Biochemist: Our target is a phage head-tail connector protein from Eubacteriales: MELQERVKIRLSDEEVIPKDNELAEYITTATDRINLRIGTAELPECMQSIAVDVAVKLVRRKYYEGIASEGADTLSTSFVANVLAEYESEFEQYLKNANKRVVKFL

The starting antibody Fv, numbered sequentially along each chain, is: VH: QVQLVQSGAEVKKPGASVKVSCKASGYTFTSYKLHWVRQAPGQGLEWMGRINPYNGDTKYAPRLQDRVTMTRDTSTSTVYMELSSLRSEDTAVYYCARLTGLGFSNESVWGQGTTVTVSS VL: DVVMTQSPLSLPVTLGQPASISCKSSQSLLNDMGNSLLNWFQQRPGQSPRRLIYKASNRVSGVPDRFSGSGSGTDFTLKISRVEAEDVGVYYCMQSLHGPHTFGQGTRLEIK

Structure prediction before any mutation:
């Protein structure tokens, strides 16, 4: 199932209907920031649930934090960083496992 | 400025159908779900269902799902609720509602209500 | 369907005194963000309902601060710290997590 469909399922009971291009932007933001944090070019399959979680929280924060202007791009770097911080232990475990694999390859 | 304006009162006989309209203005119609809630005389509120005006997807209360149809017309920013096989117990005020907004203004917006009377 | 049970169903109150309305849900209303999707509505005589509280405890803009909501999961309370004459009406809780959305039976608040 594509990440955008997973996000839509999570949001199906919300009163606000994000536009498809808005969801794609949030998903791109989530995946790009995770890839940057864990040093990957493409989102690993094991990170897909985290990317969905982050995207859902970004949509819900826009709804809950009271952004007055519809259509404005209002994702702040600090907000995205705060959401990603909730998953720091998972990112650290990923990096620890990746280092073990590099050592074993030799 | 946000408004939901409903069609006028209707009197129907048992077995007929009624179609109530709800025109939205003052906000982006396709960004919010719209709900239908009815209230029989002297009774509480009963949720009937809701429509996603972006894609037309609907969910109905199970008690009503065989008789209720909700549609929308995005070109006129209008939602319709049709209730078929009317009975006297369908006599009620029918409301459309947007239950929340974005941001600082999180108020619900309700239509003025449409009285439907089912009598022989 | 999720059953919402309000108590009391009739609530006579002296002006200036507090009022408290209970709402219980047959299922948890917690979403995956830890918010309880429980709403409180007020319907004044002859008017459309209006929402007072969303997510159990958040007051809608323009609602007087004498209204407060509390609770989580399955047990919720609406409180009015000092009842005023304009508070007369019927109060409904509504859950918006599960389909179909369901209302409590309503609590009629009257001034005695």
């Amino acid at each position: 199932m594509e990440l955008q469909e997973r996000v839509k399922i999570r949001l199906s009971d919300e009163e606000v209907i994000p536009k498809d291009n808005e969801l794609a932007e949030y998903i791109t933001t989530a995946t790009d920031r995770i890839n940057l944090r864990i040093g990957t070019a493409e989102l690993p399959e094991c990170m897909q649930s985290i990317a969905v979680d982050v995207a859902v929280k970004l949509v819900r924060r826009k709804y809950y934090e009271g952004i007055a202007s519809e259509g404005a791009d209002t994702l702040s770097t600090s907000f995205v960083a705060n959401v990603l911080a909730e998953y720091e232990s998972e990112f650290e475990q990923y990096l620890k496992n990746a280092n073990k694999r590099v050592v074993k390859f030799l | 400025q946000v408004q939901l304006v409903q069609s006028g009162a209707e009197v129907k006989k048992p077995g007929a159908s009624v179609k109530v309209s709800c025109k939205a203005s003052g906000y982006t119609f396709t960004s919010y779900k719209l709900h239908w809630v009815r209230q029989a005389p002297g009774q509480g509120l009963e949720w009937m269902g809701r429509i996603n005006p972006y894609n037309g997807d609907t969910k109905y209360a199970p008690r009503l799902q065989d008789r209720v149809t909700m549609t929308r017309d995005t070109s006129t920013s209008t939602v319709y609720m049709e209730l078929s096989s009317l009975r006297s117990e369908d006599t009620a005020v029918y409301y459309c509602a947007r239950l929340t907004g974005l941001g600082f203004s999180n108020e619900s917006v309700w239509g003025q209500g449409t009285t439907v009377t089912v009598s022989s | 369907d999720v059953v919402m049970t309000q108590s009391p169903l009739s609530l006579p109150v002296t002006l200036g005194q507090p009022a408290s309305i209970s709402c219980k849900s047959s299922q948890s209303l917690l979403n995956d963000m830890g918010n309880s999707l429980l709403n409180w509505f007020q319907q004044r005589p002859g008017q459309s309902p209006r929402r007072l509280i969303y997510k159990a405890s958040n007051r809608v803009s323009g609602v007087p601060d004498r209204f407060s909501g509390s609770g989580s999961g399955t047990d919720f309370t609406l409180k009015i710290s000092r009842v005023e004459a304009e508070d007369v009406g019927v109060y409904y809780c509504m859950q918006s997590l599960h389909g179909p959305h369901t209302f409590g039976q309503g609590t009629r608040l009257e001034i005695k």

Where do they meet?

Structural biologist: VH follows a target loop. Its residues 31 and 33 form backbone hydrogen bonds with target Ile17 and Glu15, while VH His35 and Tyr54 hydrogen bond to target Glu15 and Asp20. VL meets a helix around target Arg60 and Tyr64, and VL Asp32 forms salt bridges with target Arg10 and Arg60. All the structures and binding effects we discuss are computed, not measured.

Biochemist: The first mutant has tyrosine in place of VH His35, tryptophan in place of VH Pro53 and phenylalanine in place of VH Leu102. The histidine bonds to target Glu15, the proline grazes Ile17 and the leucine rests against Tyr63. What is the binding consequence?

Structural biologist: Reduced binding is predicted, so the starting design remains the parent. No reliable pose emerges, and the effects of the three aromatic replacements cannot be separated.

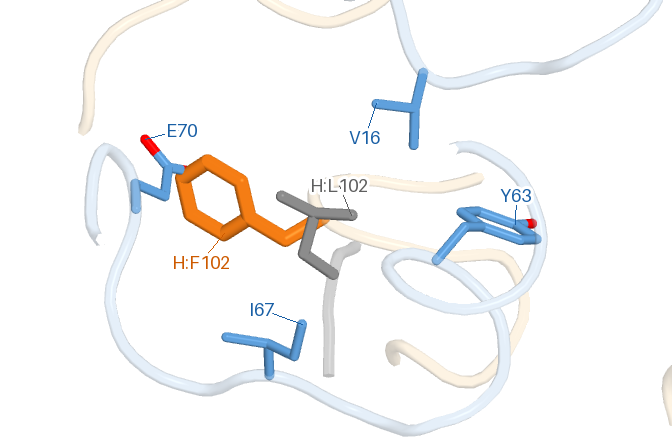
Phenylalanine (orange) in place of VH Leu102 (gray), overlaid on the parent's pose near target Val16, Tyr63 and Ile67 (blue). These views use one predicted model apiece and draw its polar contacts as dashes; some don't hold up in repeat predictions, and the text doesn't count them.

Biochemist: Next is leucine in place of VH Lys33, which hydrogen bonds to the backbone of target Ser12 and Glu14 and touches Ile17. Mutant and parent bind about equally: true or false?

Structural biologist: False; the mutant is predicted to bind far better and becomes the parent. Leucine nestles against target Asp13, Glu14, Glu15 and Ile17, keeping the backbone bond to Glu15. VH Arg50 also gains a bond to the target's Ser12 backbone, and VH Lys59 meets target Asp13. Although this loop is acidic, its carbon atoms offer a packing surface, which leucine probably covers without the cost of burying a charge.

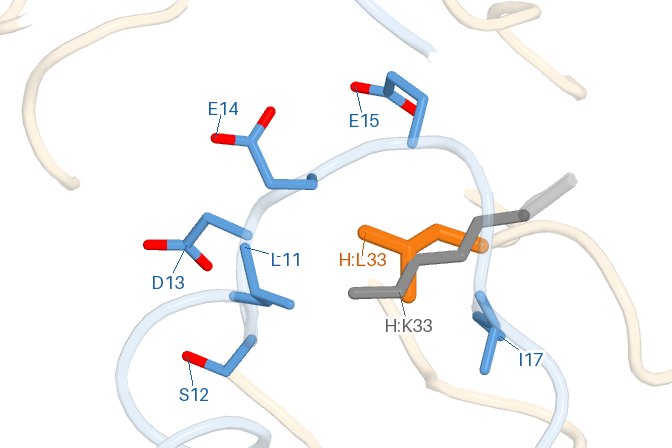
Leucine in place of VH Lys33, beside target Ser12 through Glu15 and Ile17.

Biochemist: VH Leu102 now contacts target Tyr63 and Tyr64. Would tyrosine in its place be preferred?

Structural biologist: No, neither is predicted to bind better, and the parent stays. Tyrosine keeps target Tyr63 and trades Tyr64 for Lys62, apparently an even exchange.

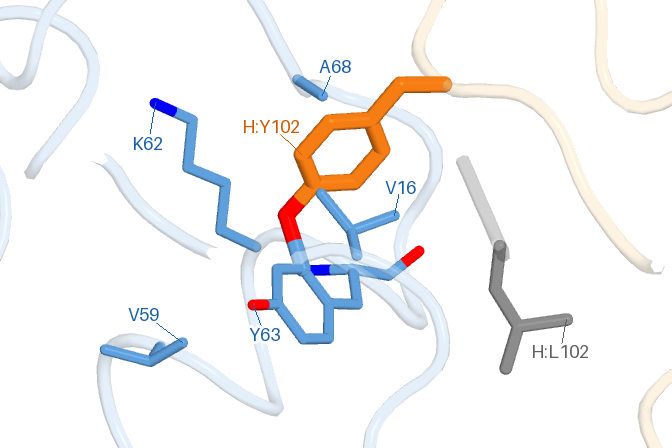
Tyrosine in place of VH Leu102 near target Lys62 and Tyr63, with the parent overlaid on the mutant's pose.

Biochemist: VH Ser31 pairs its backbone with that of target Ile17. Is threonine in its place an improvement?

Structural biologist: No, predicted binding is roughly equal, so serine stays. The backbone bond persists, and the extra methyl group seems tolerated without adding anything.

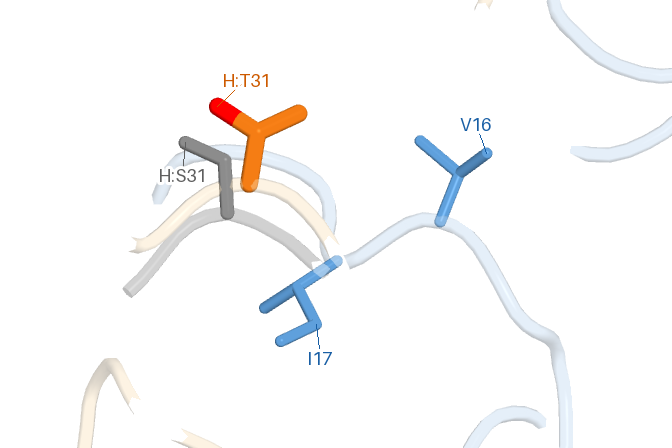
Threonine in place of VH Ser31, beside target Val16 and Ile17.

Biochemist: True or false: histidine in place of VH Phe104, which only brushes target Ser69, would favor binding.

Structural biologist: False; modelled binding is essentially unaffected, and the parent is kept. Histidine finds no lasting target contact, so there is probably little at stake in this swap.

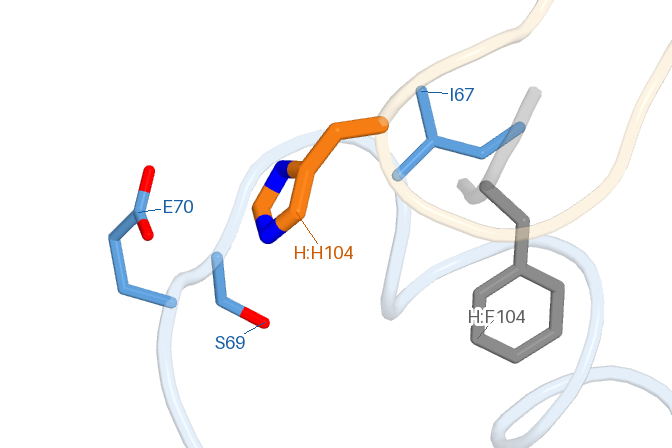
Histidine in place of VH Phe104 near target Ile67, Ser69 and Glu70, with the parent overlaid on the mutant's pose.

Biochemist: Back to the backbone partner of target Ile17. Summarise the effect of glutamate in place of VH Ser31.

Structural biologist: Greatly reduced binding is predicted, and the edit is dropped. A longer, charged side chain may fit less easily than serine or threonine, but there is no dependable pose to show why.

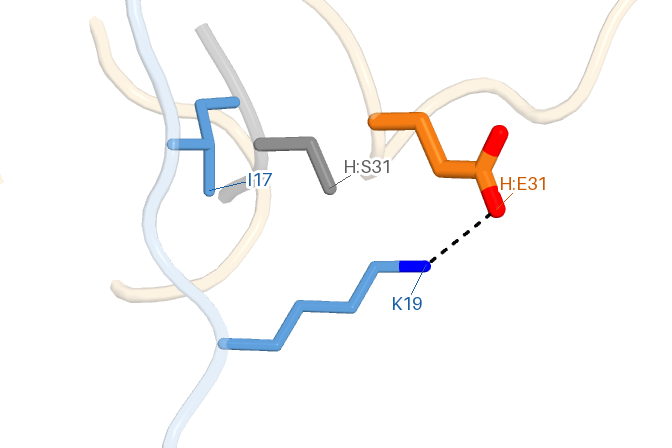
Glutamate in place of VH Ser31, with target Ile17 and Lys19.

Biochemist: Now histidine in place of VH Leu33, arginine in place of VH Phe104 and lysine in place of VL Met33. The leucine covers the target's acidic loop, the phenylalanine skims Ser69 and the methionine lies along Lys57 and Arg60. Is it true that binding stays about equal?

Structural biologist: No, it is predicted to be far worse, so the parent stands. Histidine bonds to the target's Glu14 backbone but retains packing only with Ile17, and VH Lys59 loses target Asp13. Arginine reaches target Gly66, while lysine brings a positive charge close to target Arg60. Lost packing and repulsion are both plausible causes, though neither is isolated.

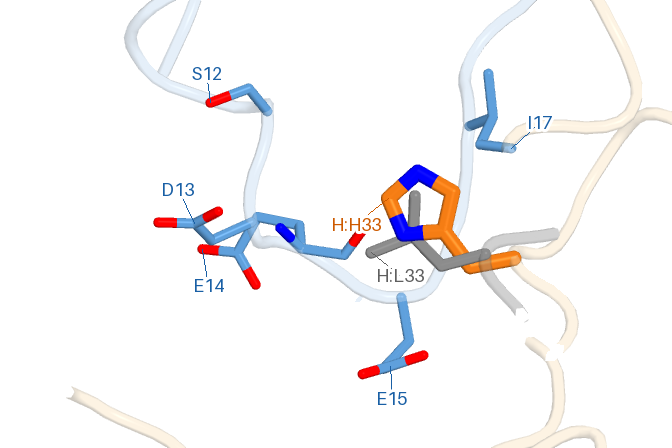
Histidine in place of VH Leu33, beside target Asp13, Glu14, Glu15 and Ile17.

Biochemist: VL His101 has no consistent contact with the target. Would arginine in its place be preferred?

Structural biologist: Yes, it is predicted to bind better, and this mutant becomes the parent. Arginine forms salt bridges with target Asp13 and Glu15 and hydrogen bonds to the Asp13 backbone. Its reach and broad, positive tip seem to suit these acids, outweighing some packing lost by VH His35 and Lys59.

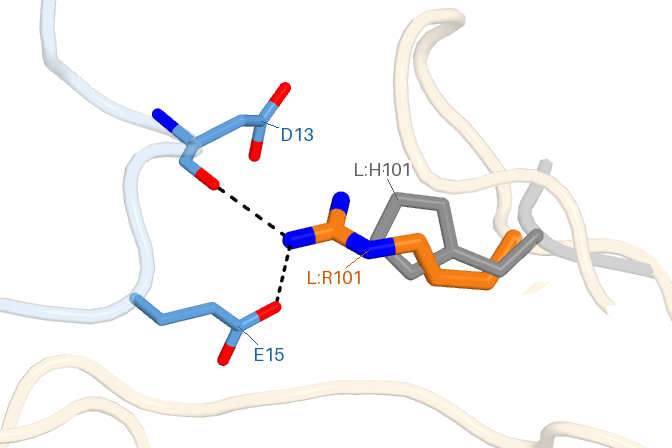
Arginine in place of VL His101, with target Asp13 and Glu15.

Biochemist: Consider aspartate in place of VH Ser31, tyrosine in place of VH Leu102 and leucine in place of VL Met33. In this parent, the serine bonds to target Ile17, the leucine touches Val16 and Tyr63, and the methionine touches Lys57, Arg60 and Arg61. An improvement?

Structural biologist: No, a predicted step backward, and none is kept. Those contacts all survive, aspartate adds a salt bridge to target Lys19, and VL Asp32 and Leu37 gain packing against target Arg60 and Tyr64. However, VL Asp32 loses its bridge to target Arg10, and VH Leu99 leaves target Glu15. That mixed balance does not clearly explain the decline.

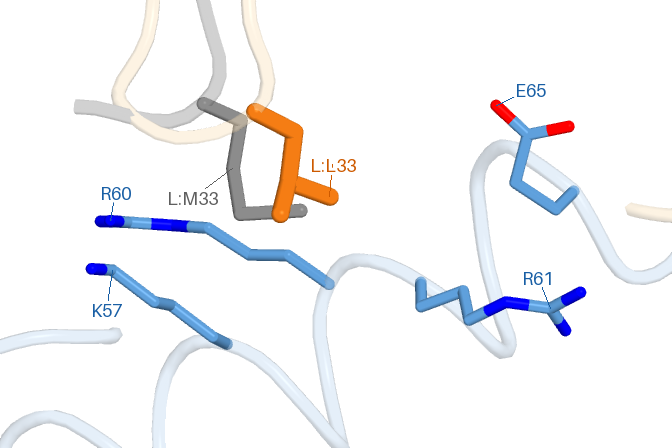
Leucine in place of VL Met33, beside target Lys57, Arg60 and Arg61.

Biochemist: Take tryptophan in place of VH His35, phenylalanine in place of VL Met33 and glycine in place of VL Arg101. The histidine bonds to target Glu15, the methionine lines the helix, and the arginine bridges to Asp13 and Glu15. True or false: this favors binding.

Structural biologist: False; it is expected to disfavor binding strongly, leaving the parent unchanged. The mutant cannot be placed with confidence. Removing two polar partners of target Glu15 could be costly, but phenylalanine may contribute too.

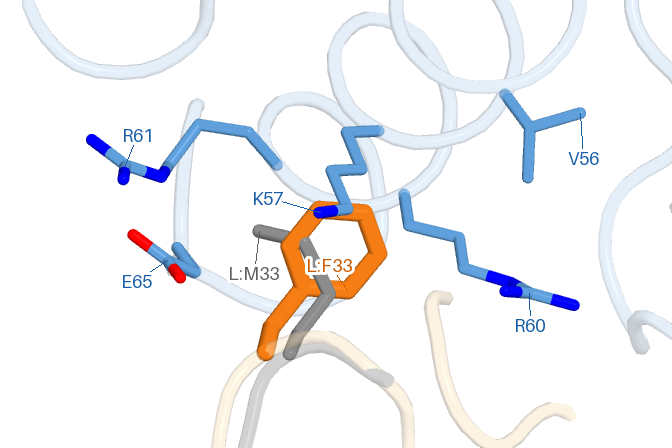
Phenylalanine in place of VL Met33, overlaid on the parent's pose near target Lys57, Arg60 and Arg61.

Biochemist: What follows from tryptophan in place of VH Asn52, isoleucine in place of VH Gly103 and histidine in place of VH Phe104? The asparagine sits against target Ile17, the glycine grazes Ile67 and the phenylalanine has no stable partner.

Structural biologist: Sharply reduced binding is predicted, so the parent stays. The pose is uncertain. Since the histidine alone is neutral in an earlier parent, added bulk at the other two positions is the likelier problem.

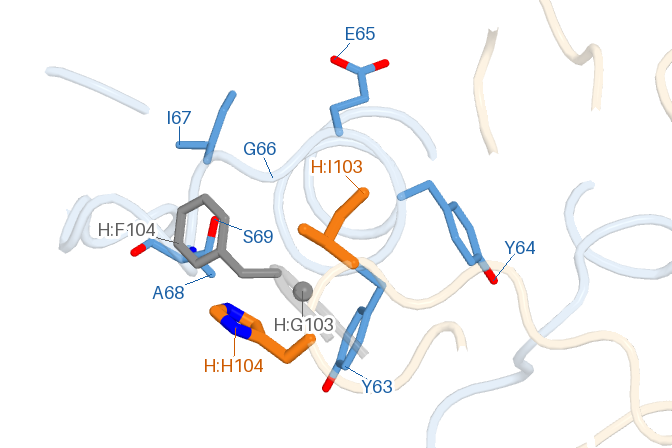
Isoleucine and histidine in place of VH Gly103 and Phe104, with target Tyr63 through Ser69.

Biochemist: Suppose tyrosine in place of VL Met33, which touches target Lys57, Arg60 and Arg61, leaves binding about equal. True or false?

Structural biologist: False; computed binding is worse, and methionine stays. Tyrosine bonds to the target's Lys57 backbone and contacts Arg60 and Glu65, but gives up packing against Lys57 and Arg61. The bridge from VL Asp32 to target Arg10 also goes. A rigid ring may follow the helix's long side chains less well than an aliphatic residue.

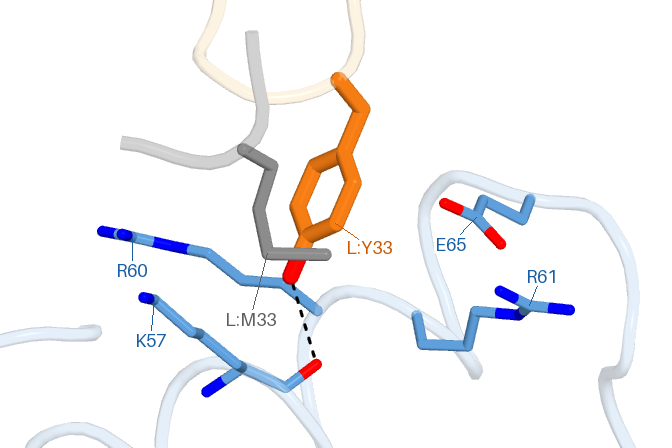
Tyrosine in place of VL Met33, beside target Lys57, Arg60, Arg61 and Glu65.

Biochemist: Would tryptophan in place of VH Ser31, still paired with the target's Ile17 backbone, be preferred?

Structural biologist: No, the parent is predicted to bind far better and is retained. Tryptophan keeps the backbone bond and leans on target Lys19, while VL Asn35 gains a hydrogen bond to target Glu65. These contacts do not account for the loss.

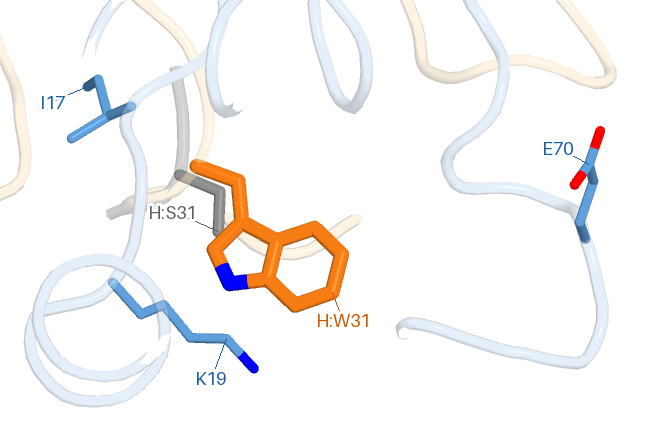
Tryptophan in place of VH Ser31, with target Ile17, Lys19 and Glu70.

Biochemist: Next come tyrosine in place of VH Leu33, phenylalanine in place of VH Tyr54 and isoleucine in place of VL Tyr54. The leucine covers the target's acidic loop, the VH tyrosine bonds to Asp20, and the VL tyrosine, in the framework, makes no persistent contact. Is that an improvement?

Structural biologist: No, a large predicted step backward, so all three are dropped. Without a trustworthy pose, I can only suggest crowding at the loop or loss of the hydroxyl that serves target Asp20.

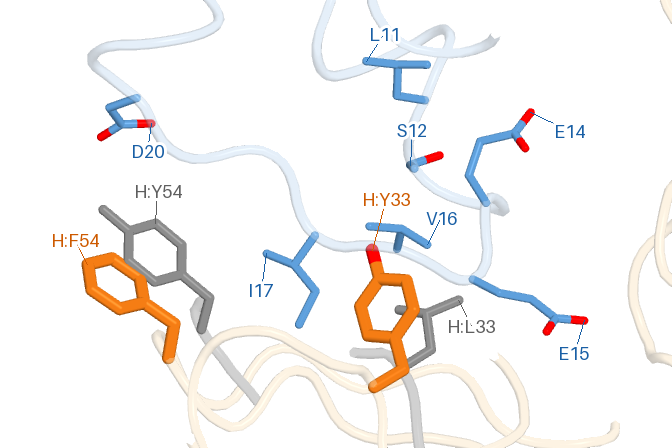
Tyrosine and phenylalanine in place of VH Leu33 and Tyr54, with target Glu14, Glu15, Ile17 and Asp20.

Biochemist: Now tyrosine in place of VH Leu102, leucine in place of VL Met33 and tyrosine in place of VL Asn35. The old leucine touches target Val16 and Tyr63, the methionine touches Lys57, Arg60 and Arg61, and the asparagine has no regular partner. True or false: this favors binding.

Structural biologist: True, by prediction, and this becomes the parent. The first two positions keep their partners, while VL Tyr35 lies against target Tyr64 and Glu65 and hydrogen bonds to Glu65. VL Asp32 and Leu37 gain packing, although the bridges from VL Asp32 to target Arg10 and from VL Arg101 to target Asp13 disappear. The earlier mutant with VH Asp31 shares the first two edits, so the difference could reflect adding VL Tyr35, keeping VH Ser31, or both.

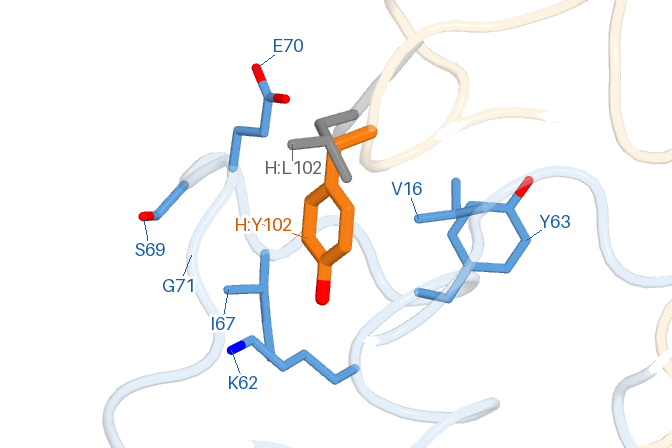
Tyrosine in place of VH Leu102, near target Val16, Lys62 and Tyr63.

Biochemist: Summarise the effect of lysine in place of VH Pro53, isoleucine in place of VL Ser96 and lysine in place of VL Arg101. The proline and serine just reach target Ile17 and Glu15, respectively; the arginine holds Glu15 and the Asp13 backbone.

Structural biologist: Much weaker binding is predicted, and the parent stands. No convincing pose results. Lysine preserves arginine's charge but not its hydrogen bonding geometry, which may matter, though either other edit could be responsible.

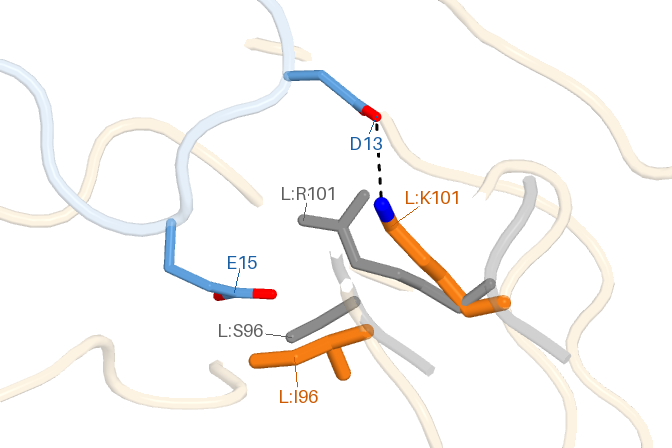
Lysine and isoleucine in place of VL Arg101 and Ser96, with target Asp13 and Glu15.

Biochemist: Which design is best overall?

Structural biologist: The one carrying VH Leu33 and Tyr102 with VL Leu33, Tyr35 and Arg101. It is predicted to bind far better than the start, with moderate confidence in its interface: VH: QVQLVQSGAEVKKPGASVKVSCKASGYTFTSYLLHWVRQAPGQGLEWMGRINPYNGDTKYAPRLQDRVTMTRDTSTSTVYMELSSLRSEDTAVYYCARLTGYGFSNESVWGQGTTVTVSS VL: DVVMTQSPLSLPVTLGQPASISCKSSQSLLNDLGYSLLNWFQQRPGQSPRRLIYKASNRVSGVPDRFSGSGSGTDFTLKISRVEAEDVGVYYCMQSLHGPRTFGQGTRLEIK

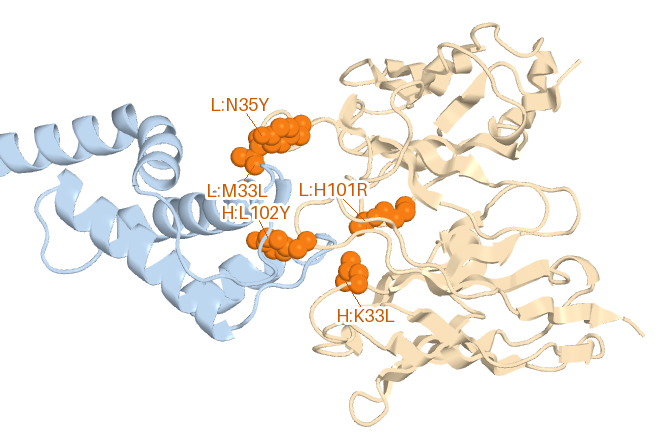
The final complex, with the target pale blue, the binder pale orange and side chains that differ from the start as orange spheres.

Biochemist: So what does this target want from a binder?

Structural biologist: At its acidic loop, the predictions favor leucine at VH 33 for packing and arginine at VL 101 for charge pairing, each supported by a single edit. They also favor a small, neutral residue at VH 31, whose backbone pairs with target Ile17. VH His35 and Tyr54 supply hydrogen bonds to target Glu15 and Asp20, though neither is tested alone.

At the helix, they favor methionine or leucine at VL 33 against target Lys57, Arg60 and Arg61, with acidic VL Asp32 alongside. VH 102 accepts leucine or tyrosine against target Tyr63, and tyrosine at VL 35 looks useful against target Tyr64 and Glu65, although only in combination.

The predictions argue against glutamate or tryptophan at VH 31 and tyrosine at VL 33. Less certainly, they discourage rings at VH 33, a positive charge at VL 33, and stripping target Glu15 of its polar partners.